An arginine on one of the helices of F420-dependent glucose-6-phosphate dehydrogenase marks the site addressed here, where it meets both a helix and a loop of a 63-residue minibinder. Every structure and binding effect described below is inferred by computation, and none has been observed in an experiment.

Target sequence: MRFSINIPNFGDFADARTVASVAAAAEQEGWDALFLWDHVVHDKETRRGQPFGDPWMLLTAAALATSTLKLGTLVTAVPRRRPEHLARQVATLDALSGGRVIFGAGLGGPIQDEFGSFGEPTDPVVLAERLDESLGLLDRYWSGNPVDHNGKHYQARDVTLLPATVQQPRPPVWLAAVWPNRRPVRRAARWDGIAPLFKNATHGVVPAAEDVRDVVSYTRKSGAGEKFDFVVGGRTPGDPARARDLIAPLAEAGATWWDERQLSTTSDIDRLEPTLRRISQGPPRGVD

Starting binder sequence: MTIVEFIKTMPNDMPKEEALSRLKKHVKENPSDPDFEPKDAIDFLEFIMDQGKPIYDILLMLL

The two are predicted to dock like this:
Amino acid sequence: MRFSINIPNFGDFADARTVASVAAAAEQEGWDALFLWDHVVHDKETRRGQPFGDPWMLLTAAALATSTLKLGTLVTAVPRRRPEHLARQVATLDALSGGRVIFGAGLGGPIQDEFGSFGEPTDPVVLAERLDESLGLLDRYWSGNPVDHNGKHYQARDVTLLPATVQQPRPPVWLAAVWPNRRPVRRAARWDGIAPLFKNATHGVVPAAEDVRDVVSYTRKSGAGEKFDFVVGGRTPGDPARARDLIAPLAEAGATWWDERQLSTTSDIDRLEPTLRRISQGPPRGVD
Amino acid sequence: MTIVEFIKTMPNDMPKEEALSRLKKHVKENPSDPDFEPKDAIDFLEFIMDQGKPIYDILLMLL
């Protein structure tokens, strides 16, 4: 099992020097990855006046501060971004980091805040179609081969984007899902991993091992390969023995990554000190 | 008609009590769905609707 630190792209973590310090600390303490969210305004009523940073820009600071830590989003709001610009951002970071990028992808939201506020489409069907079309385009753009594409939402006429990604055939692509909804799981099974949330486990809440087992079973039935990543997460106590007791049943259920989070319902979510404290306690090794 | 196709017919501002009532009727009349086991559909949709989100944000979570 591998272990990551999860931080939002707002509050204390909107600052690139702060994100660089978090990344350096996570690597020094033996964590395997750092993942950022991708929000612009997220819940305008409760987060009014908070700063937001662009996660792909913040991750460049993290990459320069580290040498082995994997870096990515969990997740990028793909329909909010132009596929050709996103493809270049990812390839640039993959080159800078020497092949350490993991691309977590999702739909985004809340819709009115993140799309409607900017005059973007607010139809969820359009956003889902943009996700599927963009993922196909990203894969092709990252190859460095010529692309001709005439889709419902995007076009490319004899376009070659360079550099190709350093990772071959591409960076790992993980998809968001909310279990027990099987539709996004079937999407994810065509890629490299899934990062599910569960109805009874909001961000930072540890999921039930039975729910993890169920999503793993359905994802493999849907065609996921042996090297597919199952990413689950929550908040654990700093005591390694207690953290291992919470995570071990999830590893046995088939989880391949534990993504360490703060509770999104508390002020700890966007504050540096609680996250640095958890980082300093180290990952709960020995669960598999 | 799938659960997702049925929710697509709802306006974004439909009150959650009305949306849930219509959805419960739809699931009862259409017990087979490619995205949900029948036993899970009502409980899951009730849970996400109780968060007070507009119908379009709920539908986004399903897509």

That arginine is the target's R183. It lies against V4 in the binder's first helix and forms a salt bridge with D35 in a binder loop. The binder's third helix rests D40, F44 and F47 on a target surface made of V178, P180 and K199. Its fourth helix and final residue cover a largely nonpolar target patch that includes L107, I111, P124, V125 and L127. This design is the first baseline, and each variant is made from, and compared with, the best design so far.

The first variant changes K to H at position 8, and it outperforms the baseline in silico. Lysine at this first-helix position leans on the target's V125. Histidine keeps that contact and adds a hydrogen bond to the target's D123, which plausibly accounts for the gain: its compact ring offers both a packing surface and a donor. H8 is carried forward.

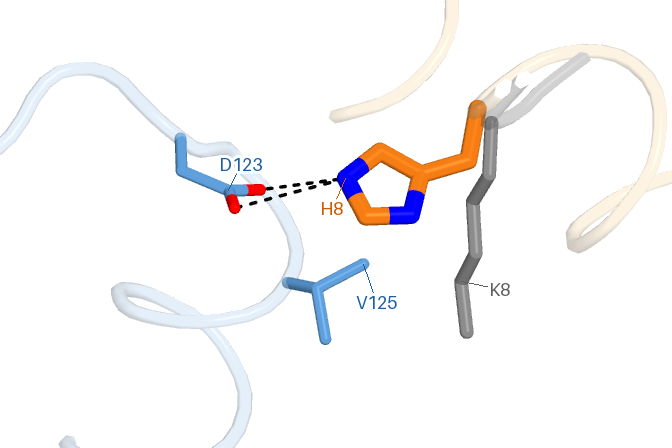
K to H at position 8 is shown near target residues D123 and V125, with the old side chain gray, the new one orange and the target's residues blue. These views use one predicted model apiece and draw its polar contacts as dashes; some don't hold up in repeat predictions, and the text doesn't count them.

With Y to H at position 56, the variant performs about as well as the baseline. Either ring, projecting from the fourth helix, lies against the target's P124, so the smaller one appears to do the same job. The baseline keeps Y56.

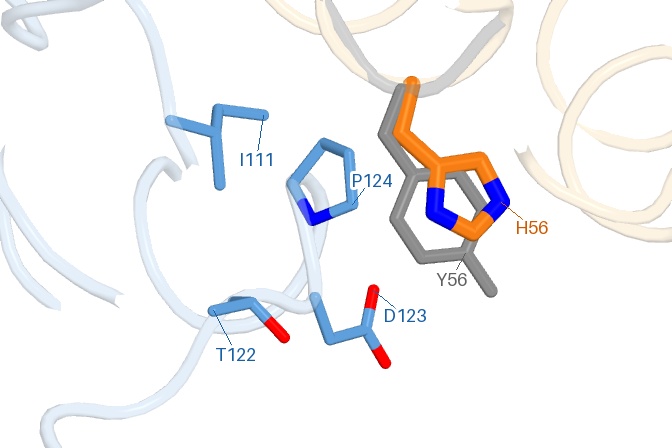
Y to H at position 56 is shown with target residues I111, T122, D123 and P124.

Substituting V to E at position 4 gives a variant that underperforms in silico. Glutamate preserves valine's contact with the target's R183 and adds a salt bridge to it, so the contacts alone do not explain the loss. Perhaps an arginine already paired with the binder's D35 offers too little to repay the cost of drawing a second carboxylate out of water.

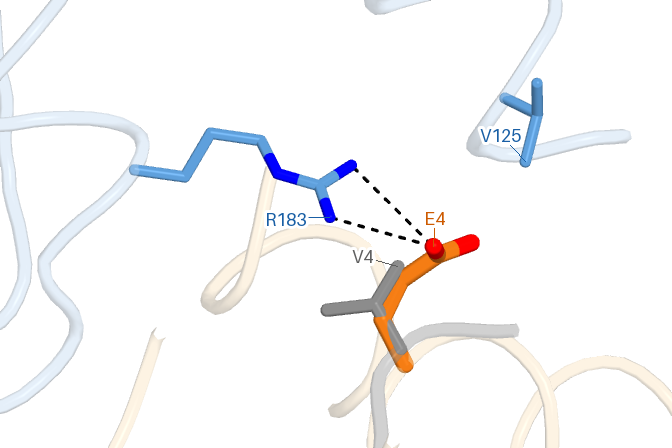
V to E at position 4 appears beside target residues V125 and R183.

The next variant, L to Y at position 60, underperforms the baseline by a wide margin. From the fourth helix, leucine nestles among the target's L107, I111, P124 and L127. Tyrosine keeps the first two but trades P124 and L127 for G108 and G109, while the binder's D57 loses both its packing and its hydrogen bond with the target's I111. The long, flat side chain seems a poor match for the space leucine fills.

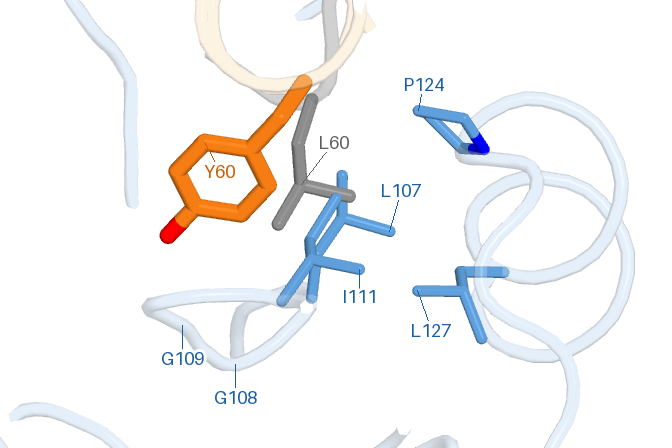
L to Y at position 60 is drawn among target residues L107, G108, G109, I111, P124 and L127.

L to F at position 60 also underperforms heavily in silico. Phenylalanine makes the same shift from the target's P124 and L127 toward its two glycines, although the binder's D57 now keeps its hydrogen bond. Removing the hydroxyl brings no rescue, which points to the aromatic ring as the likely problem in both variants. L60 stays.

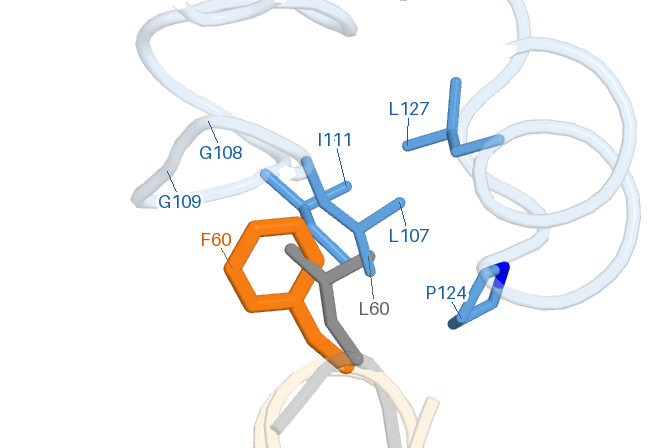
L to F at position 60 is drawn among target residues L107, G108, G109, I111, P124 and L127.

Changing D to G at position 35 makes the design underperform severely. In this binder loop, aspartate lies against the target's R183 and forms salt bridges with both R183 and R186. Glycine retains only the hydrogen bond between its backbone and that of the target's R182. The lost charge pairing is the probable cause, and glycine may also loosen the loop.

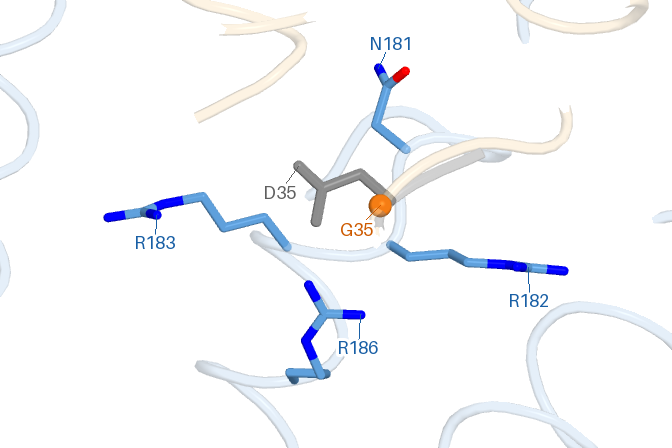
D to G at position 35 is shown with target residues N181, R182, R183 and R186.

A variant with L to F at position 62 is roughly level with the baseline in silico. Both side chains, at the end of the fourth helix, touch the target's N181. The backbone hydrogen bond to N181 passes from binder position 62 to its neighbor M61, in what looks like an even exchange. The substitution is not kept.

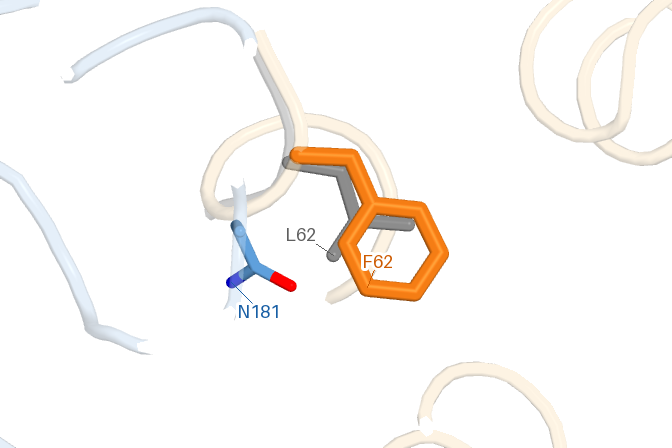
L to F at position 62 appears next to target residue N181.

After D to R at position 57, the design greatly underperforms the baseline. Aspartate, on the fourth helix, fits against the target's P110 and I111 and hydrogen bonds to the I111 backbone. Arginine finds no stable partner, and the binder's L60 slips away from the target's P124 and L127. Replacing a short acceptor with a long, positive donor apparently removes an anchor that also helps seat the nearby leucine.

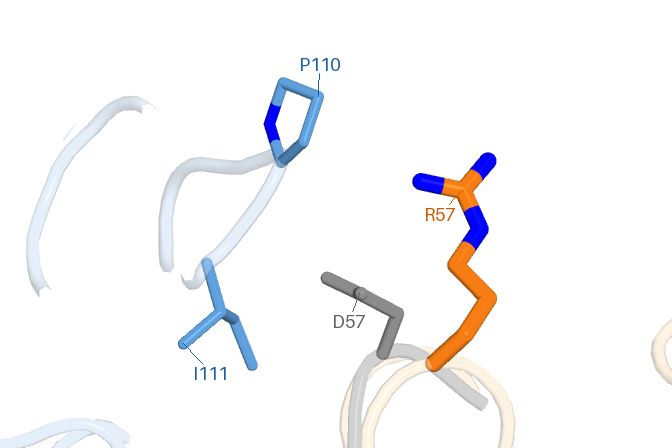
D to R at position 57 is shown beside target residues P110 and I111.

The substitution L to E at position 62 underperforms sharply in silico. Leucine provides packing and a backbone hydrogen bond at the target's N181, but the glutamate variant cannot be placed reliably on the target, so there are no new contacts to compare. One possibility is that a charge is costly where a nonpolar side chain used to sit.

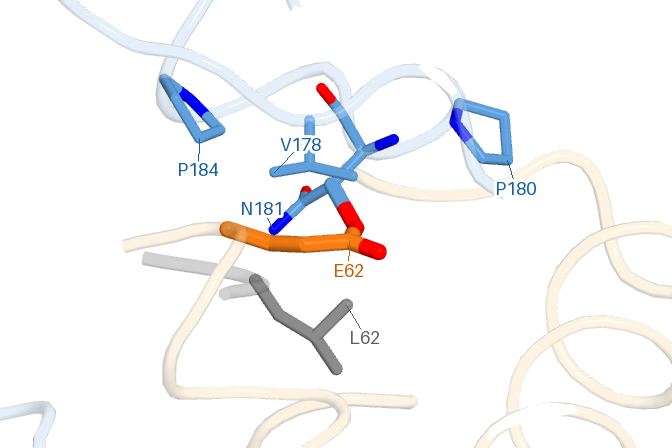
L to E at position 62 is drawn with target residues V178, P180, N181 and P184.

D to M at position 57 likewise leaves the design far behind the baseline. The modelled complex is too uncertain to say where methionine goes. It lacks the carboxylate that aspartate presents to the backbone of the target's I111, and the result suggests that arginine's positive charge is not the only way to upset this position.

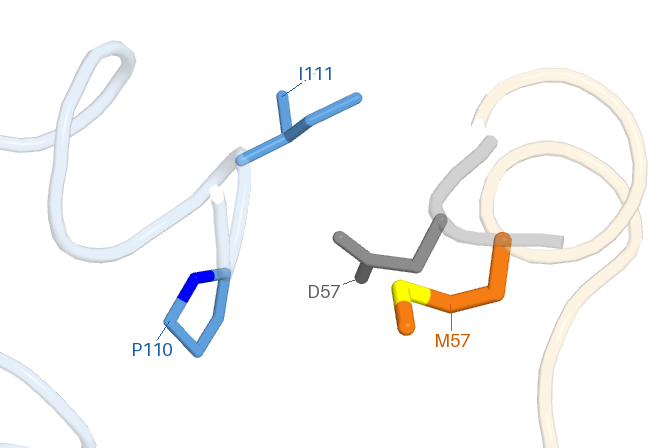
D to M at position 57 appears with target residues P110 and I111.

With L to M at position 62, the variant outperforms the baseline in silico. Methionine still touches the target's N181, the binder's M61 takes over the backbone hydrogen bond, and the binder's F44 now reaches N181 too. Elsewhere, binder D35 gives up its backbone bond to target R182, and binder D57 its packing on target I111. A flexible, uncharged chain may settle around N181 more comfortably than leucine, phenylalanine or glutamate, though the mixed changes leave this uncertain. M62 joins H8 in the baseline.

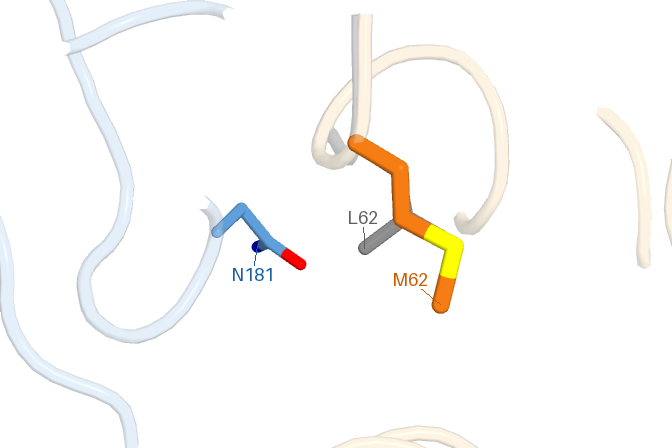
L to M at position 62 is shown next to target residue N181.

On this new baseline, V to E at position 4 again underperforms. Glutamate exchanges valine's packing on the target's R183 for a salt bridge. Meanwhile the binder's D35 stops packing against R183, its P34 loses a backbone hydrogen bond to target R186, and its D57 leaves target P110. On both backgrounds, the added charge pair seems to cost more than it returns, so V4 remains.

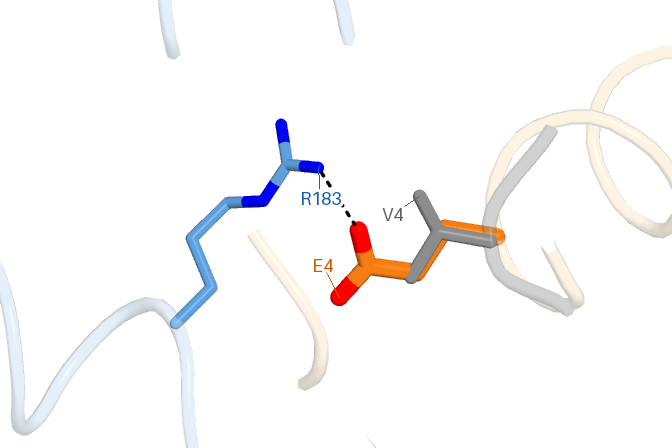
V to E at position 4 is drawn beside target residue R183.

The variant carrying D to E at position 57 about matches the baseline in silico. Glutamate keeps the contact with the target's P110 and the hydrogen bond to the I111 backbone, and it adds packing against I111. Set beside arginine and methionine, this suggests that the carboxylate matters more than the exact length of the chain bearing it. The baseline retains D57.

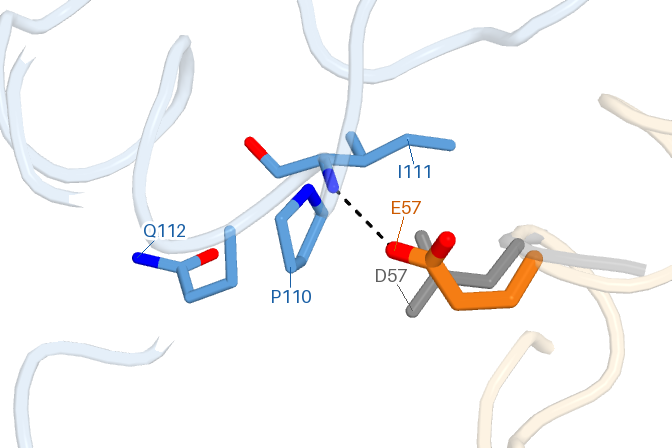
D to E at position 57 is shown with target residues P110, I111 and Q112.

Next comes F to I at position 36, which outperforms the baseline in silico. Phenylalanine in this binder loop lies on the target's N181, whereas isoleucine rests on P180. The binder's D35 regains its backbone bond to the target's R182, and the binder's E37 now packs against that arginine and forms a salt bridge with it. In return, binder F44 loses touch with target P180 and N181, and binder M61 loses its bond to N181. The smaller, branched side chain may let the loop sit more closely along R182. I36 is carried forward.

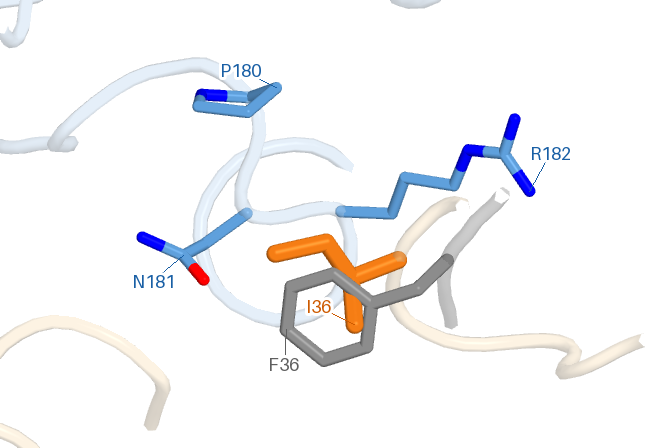
F to I at position 36 appears with target residues P180, N181 and R182.

Changing V to P at position 4 makes no appreciable difference in silico. Proline only grazes the target's R183, where valine rests against it. Close packing here therefore seems dispensable, which hints that glutamate's penalty comes from its charge. The baseline keeps valine.

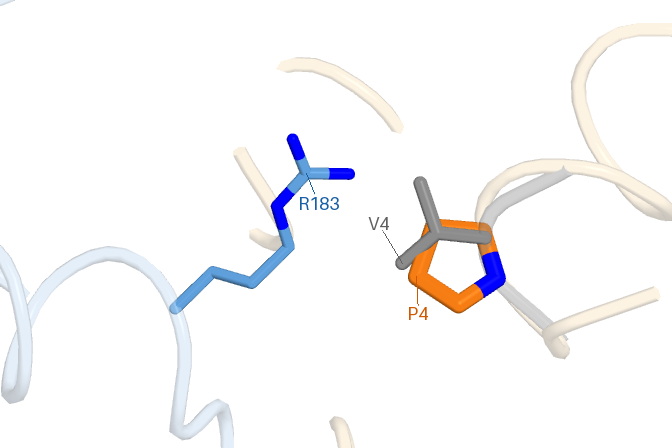
V to P at position 4 is shown beside target residue R183.

With E to Q at position 37, the variant performs on a par with the baseline. Glutamine gives up the salt bridge from this loop position to the target's R182 and makes only faint contact with it. That bridge thus appears to contribute little, and it is unlikely to be the main reason isoleucine helps at position 36. E37 stays.

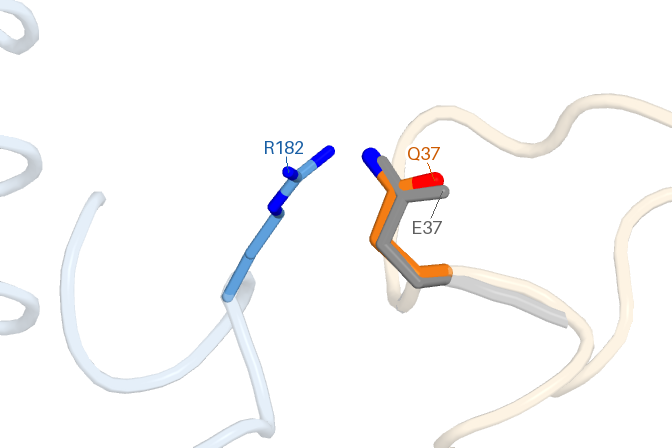
E to Q at position 37 is drawn next to target residue R182.

The best design overall combines K to H at position 8, F to I at position 36 and L to M at position 62. It outperforms the starting design by a wide margin in silico, and its interface is predicted with confidence.

Final binder sequence: MTIVEFIHTMPNDMPKEEALSRLKKHVKENPSDPDIEPKDAIDFLEFIMDQGKPIYDILLMML

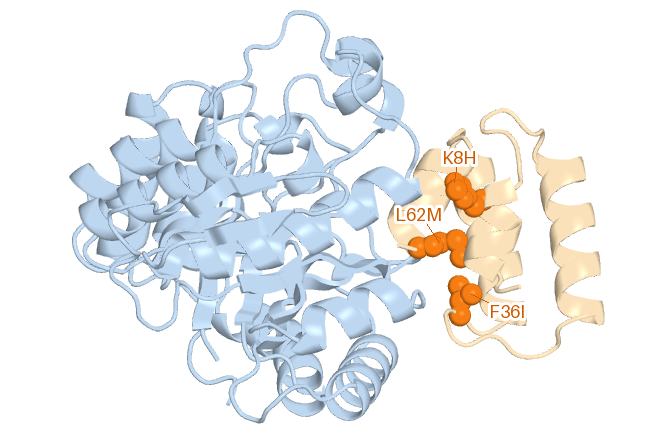
The whole final complex is shown with the target pale blue, the binder pale orange and the side chains that differ from the start as orange spheres.

Against this target, the predictions favor a binder with two acidic anchors and a well-fitted aliphatic one. Aspartate at binder position 35 pairs with the target's R183 and R186, and aspartate or glutamate at position 57 engages the backbone of the target's I111. Leucine at position 60 fills the space among the target's L107, I111, P124 and L127. Around these anchors, predicted binding improves with histidine at position 8 facing target D123, isoleucine at position 36 on target P180, and methionine at position 62 beside target N181. There is more freedom at binder positions 56, 4 and 37, which tolerate histidine, proline and glutamine, respectively.

The predictions disfavor tyrosine or phenylalanine at position 60, loss of the carboxylate at 35 or 57, and glutamate at 4 or 62. Although the site is rich in arginine, a further salt bridge is not in itself expected to strengthen binding: acidic side chains are favored at the two anchors, with nonpolar packing preserved around them.